The target is a bacterial protein containing a type IX secretion system (T9SS) type A sorting domain. The binder, a 117-residue nanobody, meets it on a surface of strands and adjoining loops.

Target sequence: MKKFVFTFFILLSLANAKINLDVESTVIPKNQSAIIYAYSHKPSILSVYDNSGRIIYNFLNIGNNVYKLQLSKQGLYIIILKEKETNEMKKFILVLP

Starting nanobody: QVQLQESGGGLVEAGGSLRLSCLGSGLISSLLYMGWFRQAPGKEREFVASISLRFGITNYADSVKGRFTISRDNAKNTVYLQMSSLKPEDTAVYYCAGARDFEFDVWGQGTQVTVSS

Structure prediction before any mutation:
Amino acid sequence: MKKFVFTFFILLSLANAKINLDVESTVIPKNQSAIIYAYSHKPSILSVYDNSGRIIYNFLNIGNNVYKLQLSKQGLYIIILKEKETNEMKKFILVLP
Amino acid sequence: QVQLQESGGGLVEAGGSLRLSCLGSGLISSLLYMGWFRQAPGKEREFVASISLRFGITNYADSVKGRFTISRDNAKNTVYLQMSSLKPEDTAVYYCAGARDFEFDVWGQGTQVTVSS
Repeated sequence: MKKFVFTFFILLSLANAKINLDVESTVIPKNQSAIIYAYSHKPSILSVYDNSGRIIYNFLNIGNNVYKLQLSKQGLYIIILKEKETNEMKKFILVLP
Repeated sequence: QVQLQESGGGLVEAGGSLRLSCLGSGLISSLLYMGWFRQAPGKEREFVASISLRFGITNYADSVKGRFTISRDNAKNTVYLQMSSLKPEDTAVYYCAGARDFEFDVWGQGTQVTVSS
């Protein structure tokens, strides 16, 4: 069922693995930390932008990591995980009032 | 230009601790990240730890998580690697490195760490 389909996509994704980015919740209350899951085999940069395009976080990711980041202001944030070449993934987090 | 100089390497018994230092000089403000790599004889250089210089976010290789801590003293332009619970497998030349973008392109000369059983 869903578990088998999910396992199949994971195995297929690992066979073509470049990077992977996920978030625990796409909507969080104000003052709750954002939980971000990042995987990269090569050095990648994880960036977090607010809706004005300002950089809130910008740091290196290598391997499989879980980040707990503060997003202090309400609004939409864009999370980007990018390798030097063209591989990138994006996720969004909405911080409630 | 940026120059990096490691210190603090040496011989230590298994289970011991050692603190490596990396002093940066020159145009340090051009770096976004600093980190530590290591290379054992006959092996490829491998990532150990990194720190974002602006945000203080740290990243570690799985093999050192829970045992090593990277930190920075902004006032002294120095990055540290506190190594604890050392194992013979940690024996390597440790390199400090800096990155201006996606890759580490500034390197120190390395400092030898030897962990005896």

Numbering runs sequentially along each chain and follows no antibody scheme. All structures and binding changes here are computed, and none is measured in the lab.

The site centres on the target strand from Ile56 to Asn61, with Ile62 and Tyr67 nearby, and extends to Ile45 and the stretch from Lys82 to Lys84. Each mutant is compared with the baseline, the best design so far, which is initially the starting nanobody. Swaps always refer to nanobody residues.

Predicted affinity for the Ile57Val mutant goes down. In CDR2, Ile57 rests against the target's Phe59 and Tyr67, whereas the valine mutant has no reliable binding pose. Valine keeps the branched shape but is a carbon shorter, so it may not reach these rings as well.

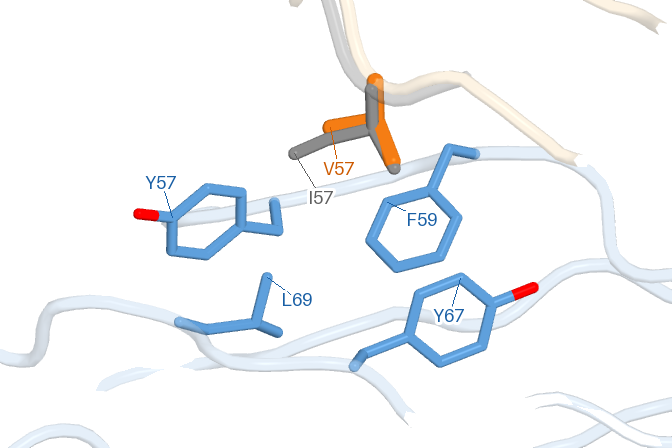
Ile57Val beside target Phe59 and Tyr67, with the old side chain gray, the new one orange and target residues blue. Throughout, dashed lines are the polar contacts of just the one model drawn; the text counts only contacts that most of the models share.

Modelled binding by the Phe102Tyr mutant resembles that of the baseline. This CDR3 phenylalanine lies against the target's Ile45, Lys82, Glu83 and Lys84. Tyrosine trades Lys82 for Ser44 and keeps the rest, suggesting that this partly polar patch tolerates a hydroxyl on the ring. The swap is not kept.

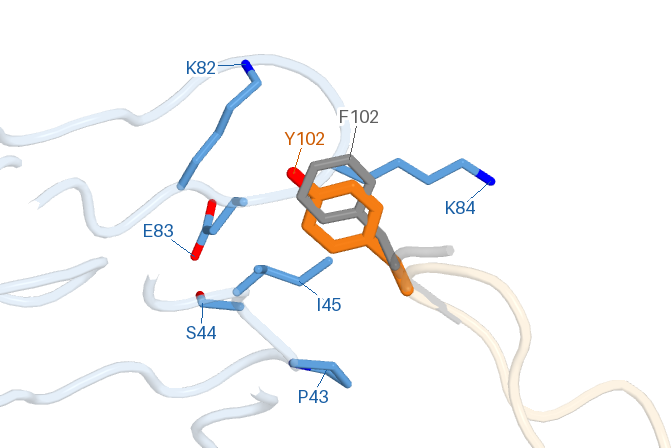
Phe102Tyr with target Ser44, Ile45 and Lys82 to Lys84.

With Asn59Asp and Phe102Trp together, the nanobody is predicted to bind more loosely. Asn59, in CDR2, hydrogen-bonds to the target's Leu60 backbone and to Tyr67, and the mutant cannot be placed with confidence. Aspartate removes a hydrogen-bond donor and adds charge, while tryptophan enlarges the ring beside target Ile45. Either could be responsible.

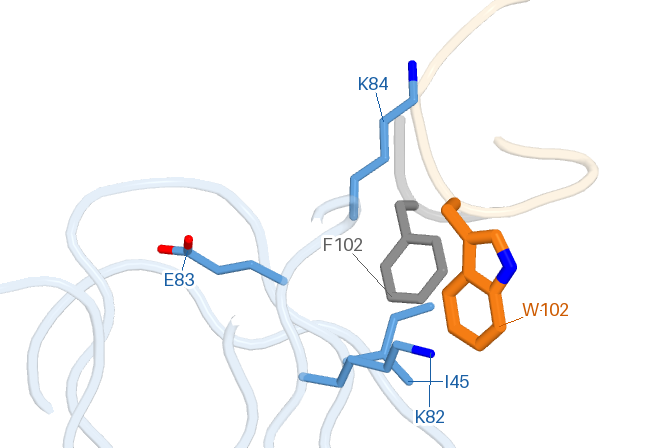
Phe102Trp, laid onto the earlier design's pose, near target Ile45 and Lys82 to Lys84.

Computed affinity for the Asn59Met mutant falls. Methionine cannot reproduce asparagine's hydrogen bonds, and the docking becomes uncertain. Its long, flexible side chain apparently offers too little in exchange.

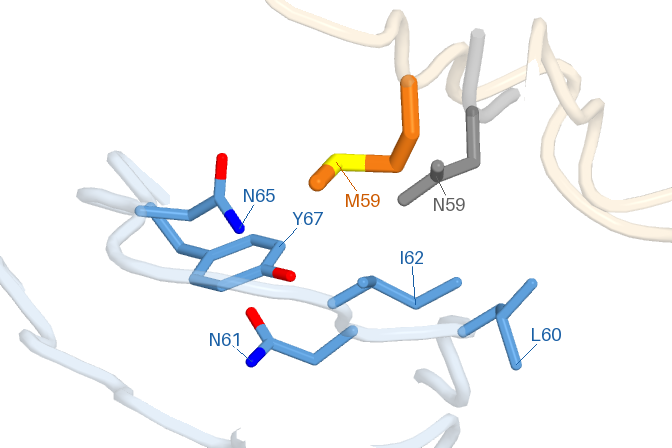
Asn59Met among target Leu60, Asn61, Ile62, Asn65 and Tyr67.

Predicted binding by the Ser50Ile mutant trails that of the baseline. Ser50, in CDR2, only grazes the target's Leu60, and no dependable complex emerges with isoleucine. There may be too little room here for a bulky, branched side chain.

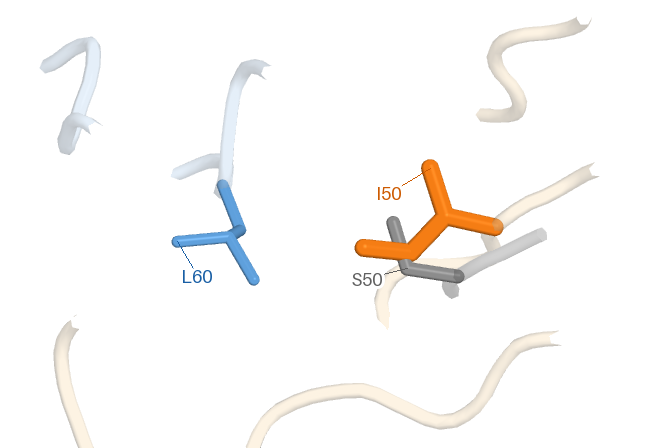
Ser50Ile next to target Leu60.

Given Asn59Ile and Phe102Tyr together, the nanobody is expected to bind more tightly. Ile59 replaces the hydrogen bonds with packing against the target's Asn61, Ile62, Asn65 and Tyr67, while Tyr102 sits as it did before. Because tyrosine alone made little difference, the gain probably comes from isoleucine. Methionine is also hydrophobic, so isoleucine's compact, branched shape seems to matter. Both swaps enter the baseline.

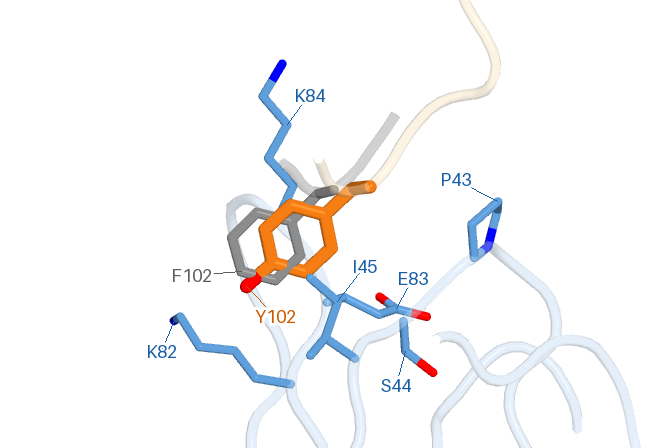
Phe102Tyr, one of the paired swaps, near target Ser44, Ile45 and Lys82 to Lys84.

Predicted affinity for Ile57Val, made on this new baseline, drops sharply. Ile57 still leans on target Phe59 and Tyr67, and shortening it again leaves the pose in doubt. The repeat supports the idea that its full reach matters.

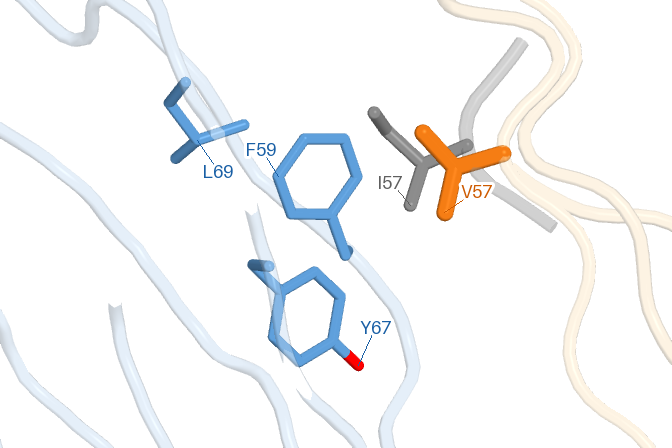
Ile57Val near target Phe59, Tyr67 and Leu69.

Modelled binding by the Tyr102Ile mutant falls far behind the baseline. Tyrosine spans the target's Ser44, Ile45, Glu83 and Lys84, while isoleucine yields no trustworthy pose. A flat ring probably covers this patch in a way that a shorter aliphatic group cannot.

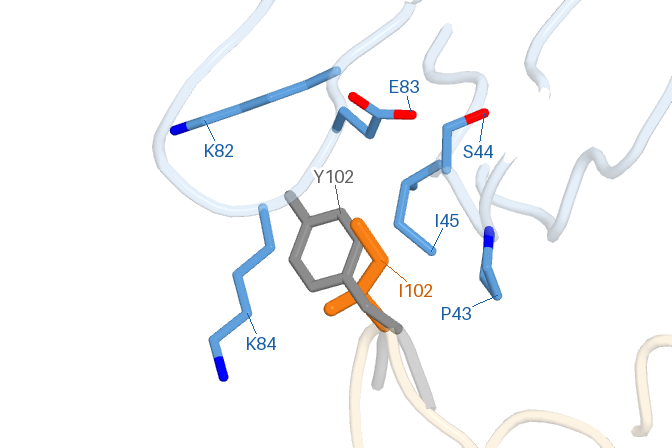
Tyr102Ile with target Ser44, Ile45, Glu83 and Lys84.

With Ala99Phe, the nanobody is predicted to bind much more loosely. Ala99, in CDR3, makes no consistent contact with the target, and the mutant's placement is unreliable. The contacts do not explain the loss, though a large ring may not fit among its present neighbours.

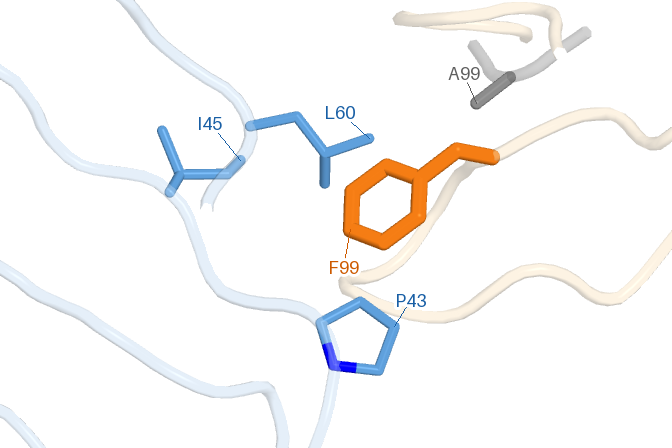
Ala99Phe near target Pro43, Ile45 and Leu60.

Computed affinity for the mutant combining Tyr33Phe and Tyr102Trp goes down steeply. Tyr33, in CDR1, lies on the target's Phe59 and Leu60, and Tyr102 on the patch around Ile45. One swap removes a hydroxyl and the other adds bulk, and no convincing pose results. Tryptophan at 102 has now appeared in two losing mutants, but never alone, so its role is unresolved.

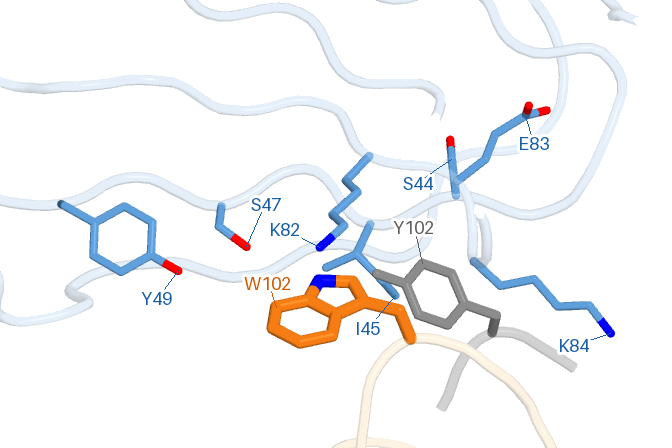
Tyr102Trp, one of the paired swaps, near target Ser44, Ile45 and Lys82 to Lys84.

Predicted binding by the Tyr33Ser mutant far surpasses that of the baseline. Where tyrosine pressed on target Phe59 and Leu60, serine just brushes Leu60. Meanwhile, contact with target Ile62 passes from the nanobody's Ile59 to its Phe104. Lost packing hardly explains a gain, but the large ring may have kept the surrounding loops from settling onto the target. Ser33 joins the baseline.

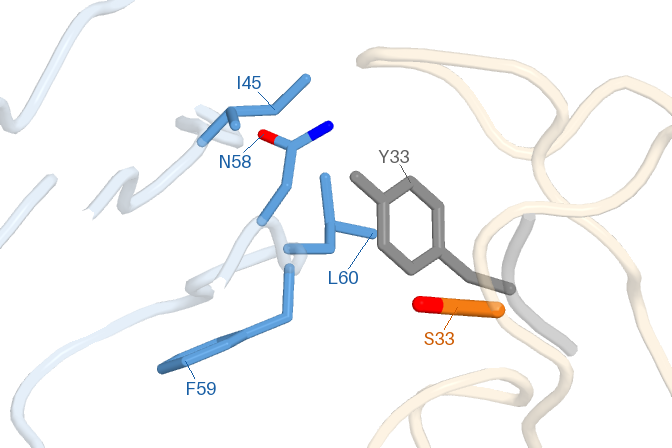
Tyr33Ser beside target Ile45, Asn58, Phe59 and Leu60.

When Ala99Phe is made on the Ser33 baseline, the nanobody is expected to bind more tightly. Alanine here scarcely reaches the target's Leu60, whereas phenylalanine nestles against Pro43, Ile45 and Leu60, a hydrophobic cluster well suited to a ring. The nanobody's Ile59 also picks up target Leu60 and Ile62, and its Tyr102 shifts from Ser44 to Lys82.

Only position 33 distinguishes this mutant from the earlier Ala99Phe one, which suggests that removing the tyrosine made room for the new ring. A swap that loses in one setting can be worth revisiting after another residue changes. Phe99 is carried forward.

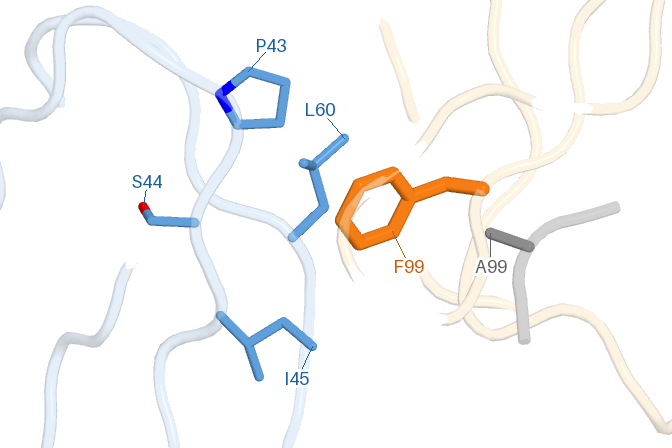
Ala99Phe with target Pro43, Ser44, Ile45 and Leu60.

Predicted affinity for the mutant carrying Ile57Ser and Phe99Arg drops sharply. Ile57 covered target Phe59 and Tyr67, and Phe99 covered Pro43, Ile45 and Leu60, but the mutant has no well-defined pose. A small polar residue and a charged one both seem poor matches for these nonpolar surfaces, although their effects cannot be separated.

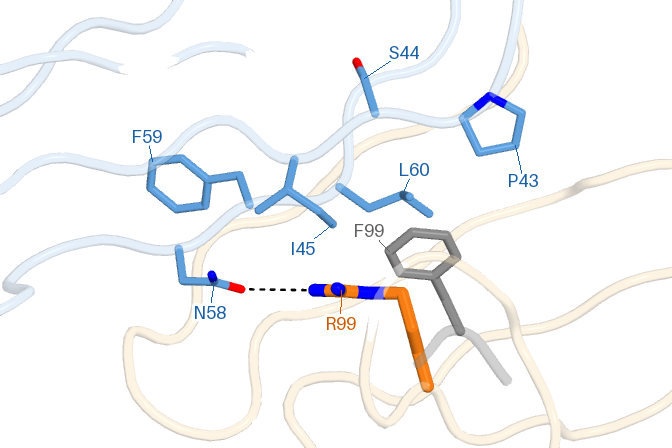
Phe99Arg, one of the paired swaps, near target Pro43, Ile45 and Leu60.

Modelled binding by the Leu32Ala mutant lags far behind the baseline. By now, Leu32 in CDR1 bridges the target's Ile45, Asn58 and Phe59, of which alanine retains only Asn58. The nanobody's Ile59 also loses target Leu60 and Ile62, and its Phe99 loses Ile45. Ser33 gains a hydrogen bond to the target's Leu60 backbone and Ser52 meets target Phe59, but these do not compensate. Leucine appears to support packing well beyond its own position.

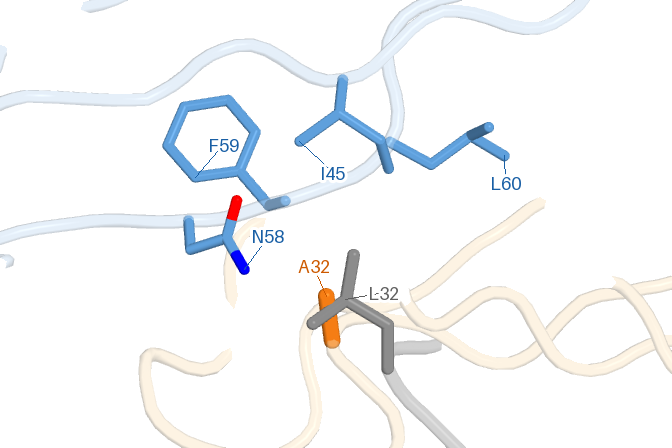
Leu32Ala beside target Ile45, Asn58, Phe59 and Leu60.

With Tyr102Arg, the nanobody is predicted to bind more loosely. Arginine forms a salt bridge with the target's Glu85 but gives up tyrosine's packing on Ile45, Lys82, Glu83 and Lys84. The charge pair seems to be worth less than the ring, and the nearby lysines may disfavour another positive charge.

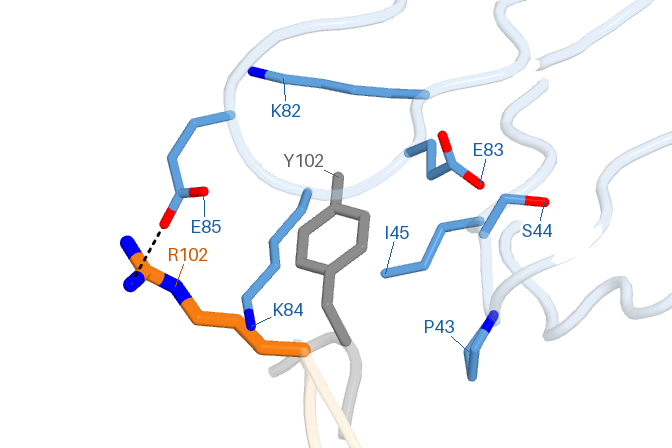
Tyr102Arg near target Ile45 and Lys82 to Glu85.

Computed affinity for the Thr58Pro mutant stays about the same. Neither residue at this CDR2 position makes lasting contact with the target, and proline's stiffer backbone brings no evident benefit or harm. Thr58 stays.

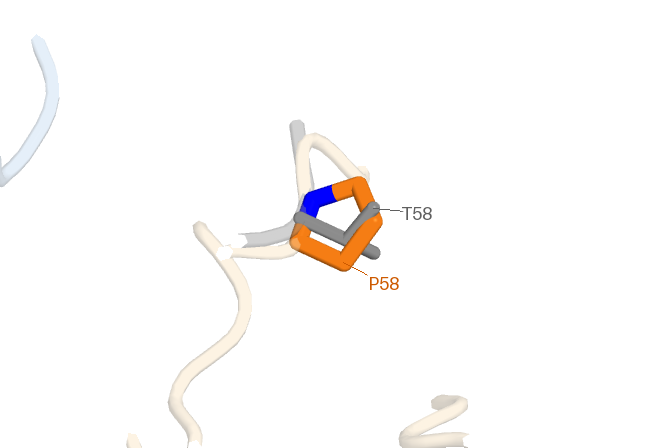
Thr58Pro, with no target residue close enough to be drawn.

The best design overall carries Tyr33Ser, Asn59Ile, Ala99Phe and Phe102Tyr. It has a confidently modelled interface and is predicted to bind far better than the starting nanobody.

Final nanobody: QVQLQESGGGLVEAGGSLRLSCLGSGLISSLLSMGWFRQAPGKEREFVASISLRFGITIYADSVKGRFTISRDNAKNTVYLQMSSLKPEDTAVYYCAGFRDYEFDVWGQGTQVTVSS

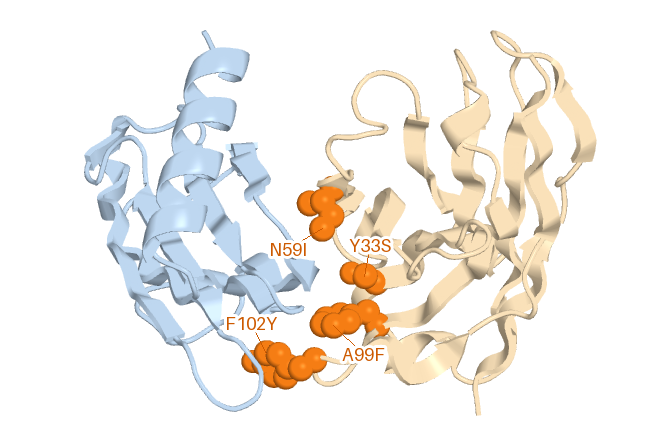
The final complex, with the target pale blue, the nanobody pale orange and side chains that differ from the start as orange spheres.

Against this target, the predictions favor closely fitted hydrophobic side chains. Leu32 covers target Ile45, Asn58 and Phe59, Ile57 reaches target Phe59 and Tyr67, and the branched Ile59 lies along target Leu60 to Ile62, Asn65 and Tyr67. A phenylalanine at 99 suits the target's Pro43, Ile45 and Leu60, provided it is paired with the small Ser33. Position 102 prefers tyrosine or phenylalanine against target Ile45 and Lys82 to Lys84. The nanobody's Phe47, Phe55 and Phe104 add further packing and its Glu103 forms a salt bridge with target Lys84, though none of these was varied.

The predictions disfavor shortening Leu32 or Ile57, placing isoleucine at 50 or methionine at 59, combining Tyr33 with Phe99, and exchanging the ring at 102 for isoleucine or arginine.